The target is a four helix bundle protein from Bacteroidota.

Target sequence: MKHNFKNLKIWILSLEITSDIHKICLDFPKSETYGLVSQMNRAAVSMPSNIAEGSNRENVHFKHYLNISLGSSFELQTQLLIANQNKYLSNEKSNEIENKIIEFQKMTVGFINKL

Starting minibinder sequence: MIVIESLARLSPEEREKAKEAIRGKAASSGNRSPEKIERIVEPRLRFLNGEIDAAEFQRERRAQ

Co-folded model of the target and the binder:
Amino acid sequence: MKHNFKNLKIWILSLEITSDIHKICLDFPKSETYGLVSQMNRAAVSMPSNIAEGSNRENVHFKHYLNISLGSSFELQTQLLIANQNKYLSNEKSNEIENKIIEFQKMTVGFINKL
Amino acid sequence: MIVIESLARLSPEEREKAKEAIRGKAASSGNRSPEKIERIVEPRLRFLNGEIDAAEFQRERRAQ
């Protein structure tokens, strides 16, 4: 059965994360424009994009796209922690965003298990 | 905070799913051998488990 991805909490949360990433990247050094900024925005956008793409598929195929989205979330988490170590954002903001990423991961695993 | 606890916040089942997802993402980015995929995946898992810091992770990634 196909899903309306706009009603999925994982999709909604992934958009919120994507917005948060875009905002913090505006303050990163210009030396990162084609480094962390590019990488983080790409990983973040991949999360809702793959959820939406998979939602038009049968459940076995939807699981595949959800696993891609999940993988992108760990890639983004790694990049966020690197950015935090380099002091490109506050520890408080980094923790706030990381908490949302972890929530996304838990919800996505749970959603996959119910398909 | 420099302590990485990301995978510790996941259940054992969620951690196994994380490993599968990380491995799947590494495999989807081109024609990579299983050995190459594991060399990409292993340092990321160690980083997310708090076993290595970001500088060490980046050195490992660049050596590949």

All structures and outcomes here are computed by a structural model, so they are plausible predictions that no experiment has confirmed.

What happens when the first round makes the mutation K17D in the binder's first helix? The modelled interface deteriorates, and the starting design remains the running best. K17 rests against target V109, whereas the D17 variant cannot be placed on the target with confidence. Aspartate reverses the charge and lacks the long carbon stem that lysine can lay against a valine, and either change could matter.

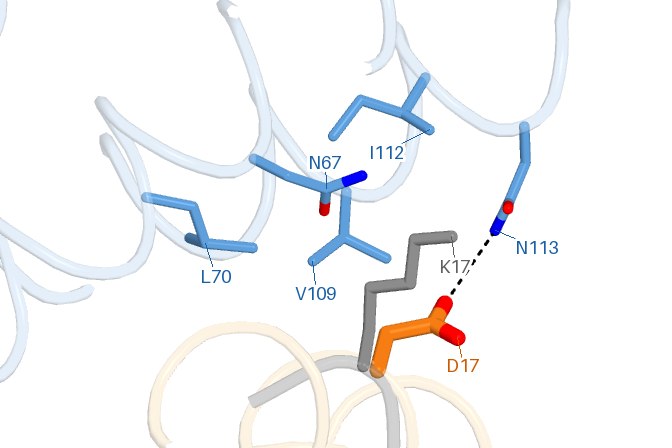
Binder mutation K17D is shown with the old side chain in gray, the new one in orange and target N67, L70, V109, I112 and N113 in blue. These views use one predicted model apiece and draw its polar contacts as dashes; a bond that most other predictions lack is treated as absent in the text.

How does the binder fare with E13T in its first helix and F47T in its second? The pair is predicted to impair binding. E13 hydrogen bonds to target N113, and F47 covers target T78, L81 and I82. The variant has no reliable pose. Threonine may be too short for either job, but this round cannot separate the two effects.

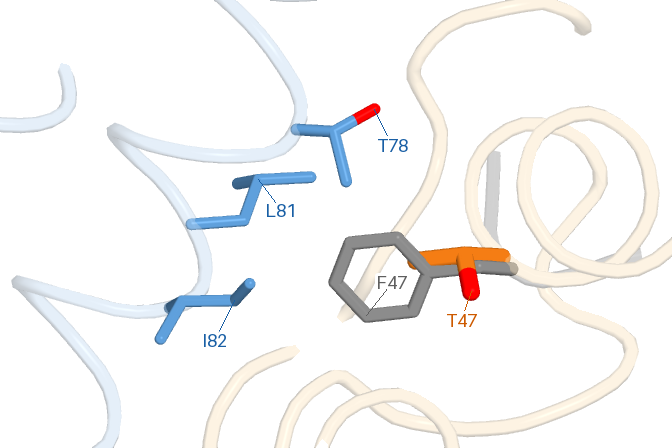
Binder mutation F47T appears with target T78, L81 and I82.

Does L7I, in the binder's opening loop, make a difference? It does: the variant is inferior by the score. L7 only grazes target F74, yet with isoleucine the binding position becomes uncertain. So slight a contact does not explain the result.

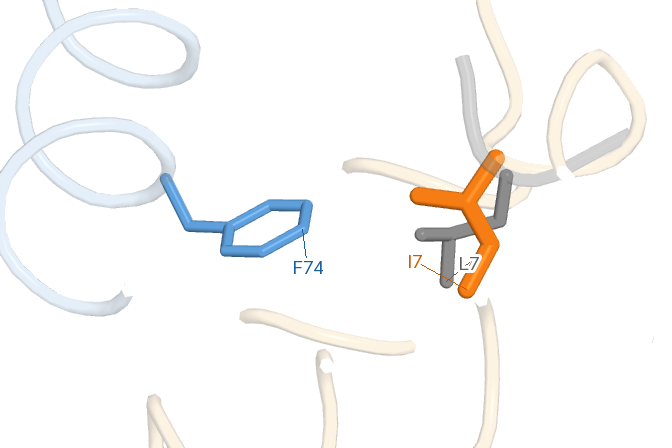
The binder's L7I is drawn with target F74.

What about L10M, further along the same loop? This design is less likely to bind, by the model. L10 sits against target F74 and K106, while M10 keeps no lasting contact. Binder A21 gains a contact with F74, but binder S6 loses its hydrogen bonds to target Q77 and E98, as does binder R9 to target N99. The branched leucine may steady the loop in a way that flexible methionine does not.

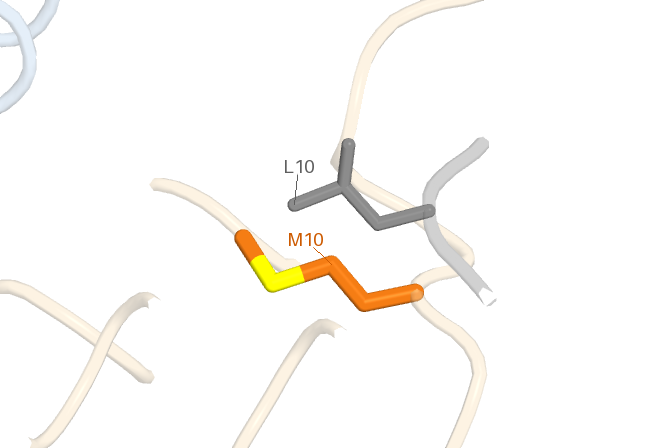
L10M is shown with the old binder laid onto the new pose and no target residue near enough to draw.

What follows from combining K17L in the binder's first helix with R44A in its second? The modelled interface deteriorates. In the running best, K17 meets target V109 and R44 lies against target E75; for the variant, no dependable arrangement emerges. Leucine could plausibly suit a valine, while alanine removes a positive charge beside a glutamate, but neither mutation is tested alone.

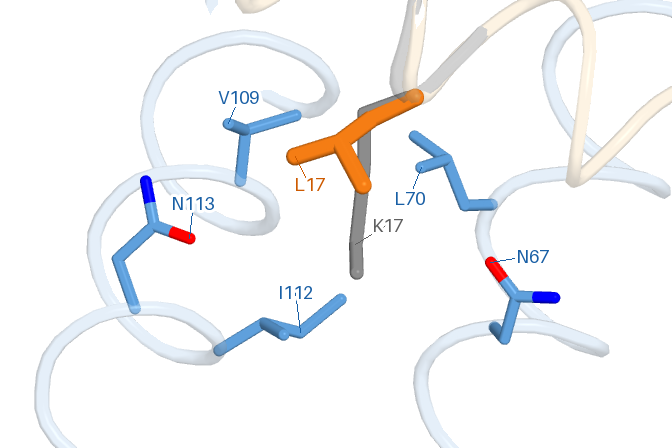
This close-up of binder mutation K17L includes target N67, L70, V109, I112 and N113.

Suppose F47T is made by itself: how does the binder respond? It becomes far less likely to bind, by the model. Without the ring that spans target T78, L81 and I82, it finds no convincing placement, suggesting that this largely nonpolar patch needs a big hydrophobic partner. The setback is larger than when E13T accompanies the same mutation, a difference the contacts leave unexplained.

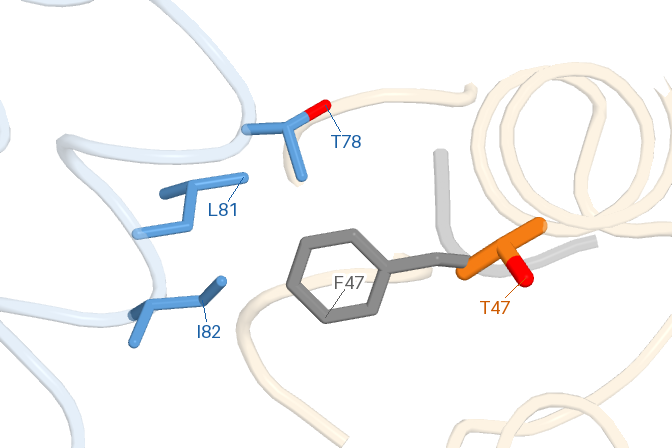
Target T78, L81 and I82 are drawn with the binder's F47T.

Where do E14H in the binder's first helix and R61K in its third lead? The result is far inferior by the score. E14 touches target K106 and V109 and forms a salt bridge with that lysine, while R61 has no regular partner on the target. The variant's pose is unresolved. A mostly neutral histidine would give up the salt bridge, which is a reasonable suspect, though the paired change leaves the cause open.

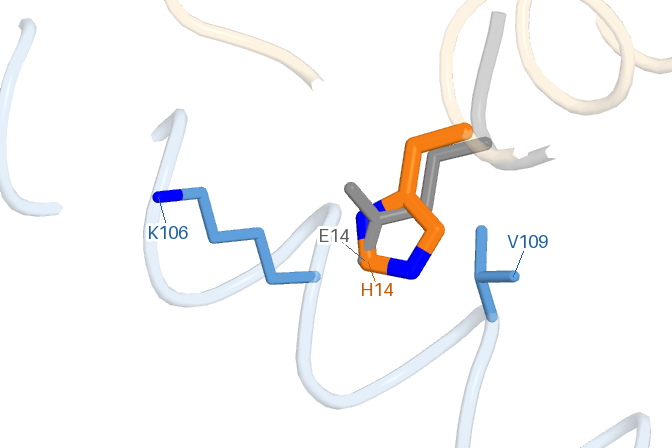
Binder mutation E14H is shown with target K106 and V109.

And if the binder takes E14Q together with L48F in its second helix? These mutations are predicted to impair binding severely. Glutamine keeps roughly the shape of E14 but lacks the charge that pairs with target K106. L48 fits against target F74 and Q77, where a phenyl ring might be crowded. With no trustworthy structure for the variant, either explanation or both could hold.

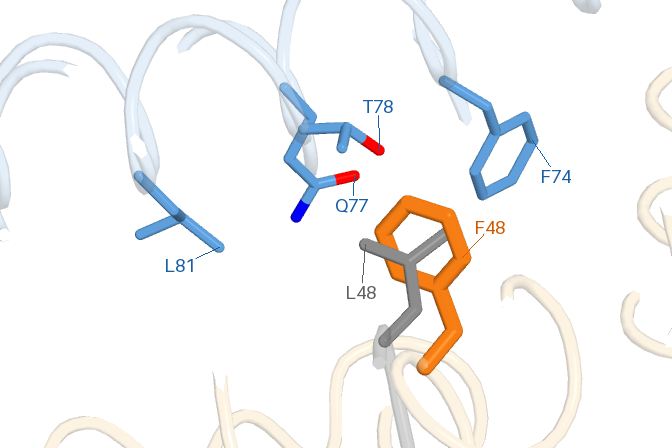
The binder's L48F appears with target F74, Q77, T78 and L81.

What do two tyrosines, A21Y and R44Y, do in the binder's first and second helices? They make it less likely to bind, by the model. Small A21 lies against target L70, and R44 against target E75. Tyrosine adds considerable bulk at the first site and removes a complementary charge at the second. The variant is not confidently docked, so both remain only possible causes.

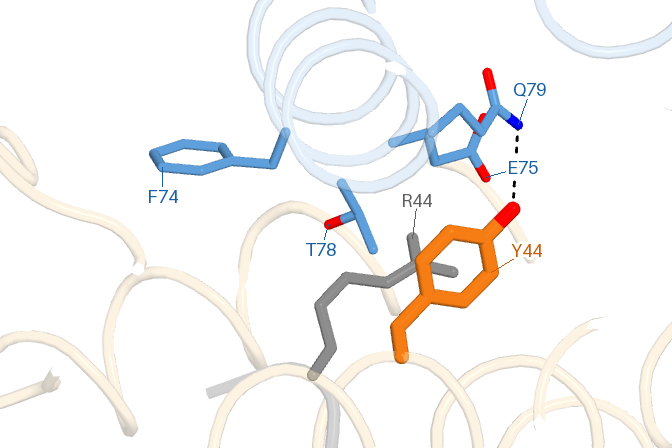
This view shows binder mutation R44Y with target F74, E75, T78 and Q79.

How does S6L play out in the binder's opening loop? The modelled interface deteriorates sharply. S6 hydrogen bonds to target Q77 and E98, and the leucine variant has no well-defined position. A leucine side chain cannot form such bonds, so the site appears to prefer a small polar group.

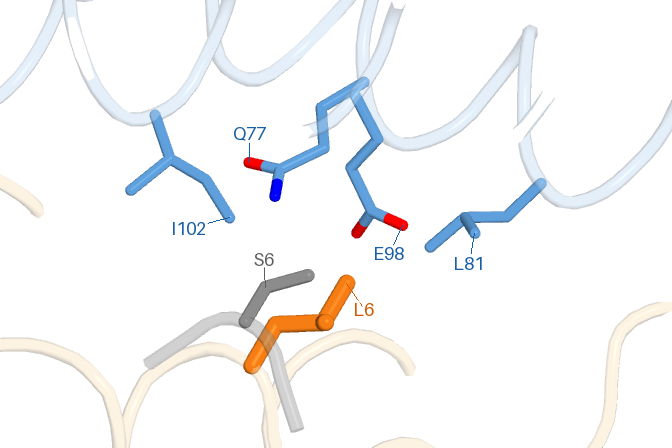
Binder mutation S6L is drawn with target Q77, L81, E98 and I102.

What is the effect of R9N, a nearby exchange of one polar binder residue for another? It is predicted to impair binding. R9 hydrogen bonds to target N99, lies along I102 and makes a backbone hydrogen bond with K106. The new contacts cannot be read reliably, but asparagine probably lacks the reach to serve both N99 and I102.

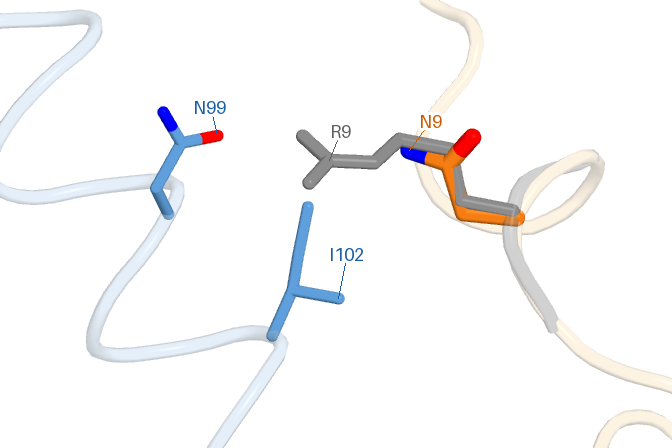
Target N99 and I102 appear in this close-up of the binder's R9N.

How does an aromatic ring fare in that loop, with the binder mutation S6F? The variant is far inferior by the score, and the running best is still the starting design. As with leucine, the hydroxyl available to target Q77 and E98 is gone and the model settles on no clear complex. Both replacements are larger and nonpolar, so crowding and lost hydrogen bonds cannot be told apart.

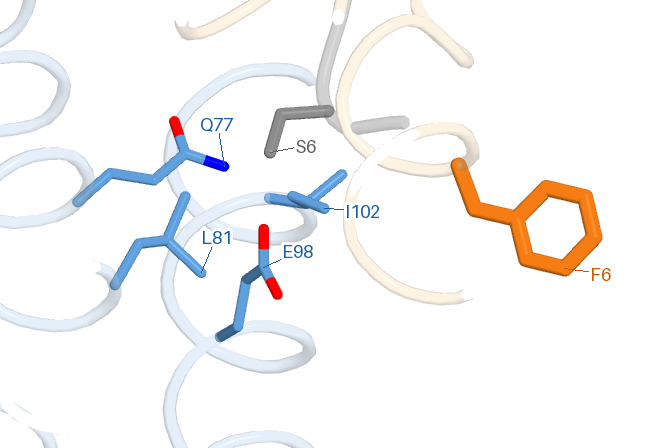
The S6F variant is laid onto the earlier design's pose, with target Q77, L81, E98 and I102 drawn.

What comes of pairing L10Y in the binder's loop with Q58T in its third helix? The design is less likely to bind, by the model. Y10 keeps leucine's contact with target F74, trades K106 for I102 and Q105, and hydrogen bonds to Q77 and Q105. However, T58 loses the contact Q58 makes with target I82, binder S6 loses its bonds to Q77 and E98, and binder E14 no longer packs against K106. The tyrosine's new contacts apparently fail to offset these losses, though the blame cannot be assigned to one mutation.

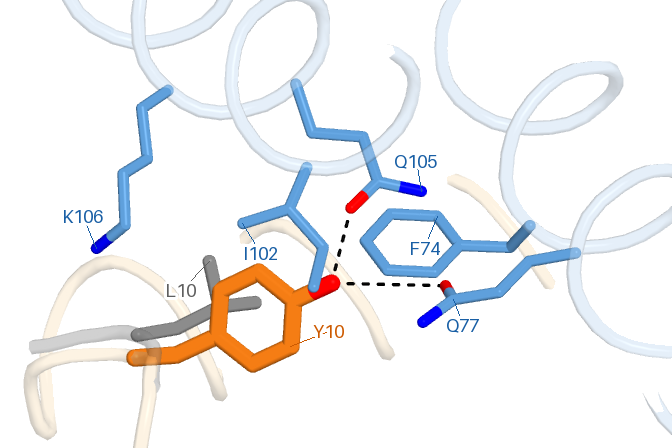
Binder mutation L10Y is shown with target F74, Q77, I102, Q105 and K106.

What does G24Y do in the binder's first helix? The modelled interface improves, and this variant becomes the running best. Glycine makes no consistent contact, whereas Y24 lies against target H64, N67 and I68 and hydrogen bonds to H64. Neighbouring binder K25 also gains a contact with I68. The ring seems to extend the interface without displacing anything, and replacing glycine may also stabilise the helix.

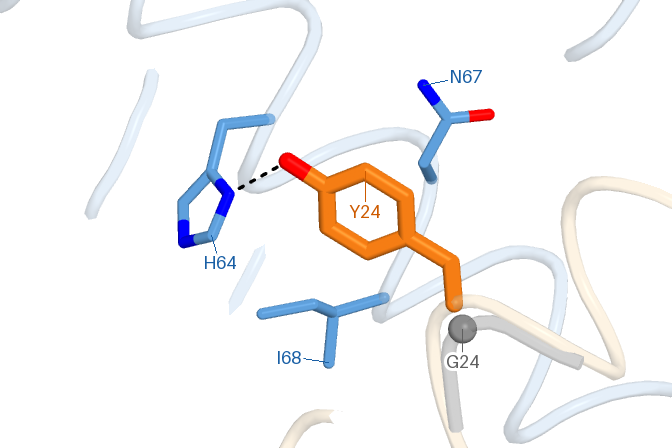
The binder's G24Y appears with target H64, N67 and I68.

With Y24 in place, what happens on adding I22M in the binder's first helix and R61K in its third? The pair is predicted to improve binding greatly, and both are carried into the running best. M22 contacts target F74, as isoleucine does, and K61 just brushes target Q39, where arginine has no stable contact. Meanwhile, Y24 loses its hydrogen bond to target H64, and binder Y24 and K25 both let go of target I68. Methionine may adapt better to the F74 ring, but the contacts do not account for so large a gain, and neither mutation is isolated.

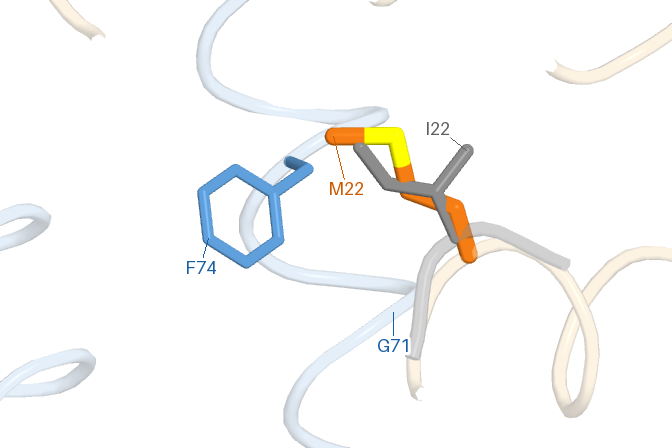
This close-up of binder mutation I22M includes target G71 and F74.

How does this running best respond to F47N in its second helix? The modelled interface deteriorates greatly, and the mutation is not kept. Here F47 presses against target T78 and L81, which N47 only skims. Binder A54 picks up a contact with target I82, evidently too little to compensate. As with threonine, a small polar side chain seems a poor substitute for the ring.

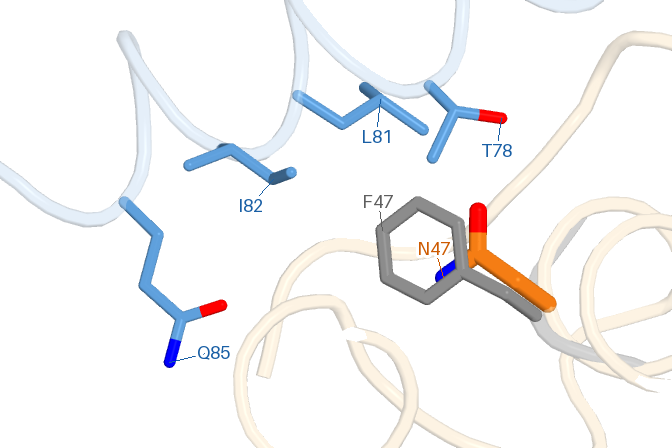
Binder mutation F47N is drawn with target T78, L81, I82 and Q85.

The best design overall carries I22M, G24Y and R61K. It is far superior to the starting design by the score, and its interface is predicted with confidence.

Final sequence: MIVIESLARLSPEEREKAKEAMRYKAASSGNRSPEKIERIVEPRLRFLNGEIDAAEFQREKRAQ

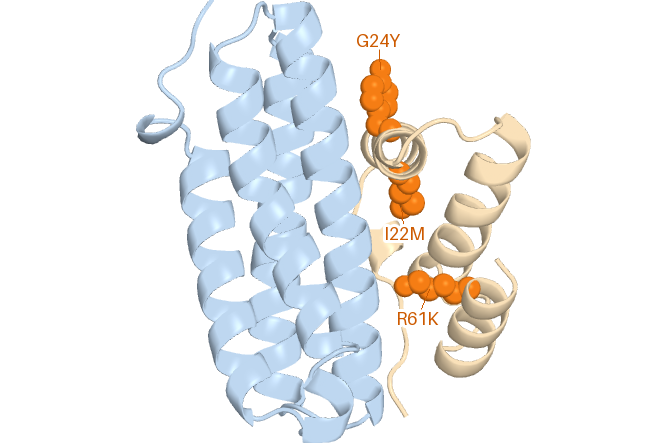
The whole final complex is shown with the target in pale blue, the binder in pale orange and the side chains changed by I22M, G24Y and R61K as orange spheres.

The predictions favor a binder that covers the target's nonpolar surface with hydrophobic side chains. Binder L10, A18, M22 and L48 gather around target F74, while the rings of binder F47 and F57 cover target T78, L81 and I82. Tyrosine at binder position 24 extends the interface to target H64 and N67. Methionine at 22 and lysine at 61 are favored as a pair, with their separate contributions unknown.

Around that core, the predictions favor keeping the binder's polar partners: a small hydrogen bonding S6 for target E98, a long R9 for target N99 and I102, and K17 against target V109. An acidic E14 beside target K106 also looks valuable, although that evidence comes only from paired mutations. The changes to avoid, by the model, are small polar residues at binder position 47, bulky nonpolar ones at 6, aspartate at 17, and loop substitutions that cost existing hydrogen bonds, even when they bring new contacts.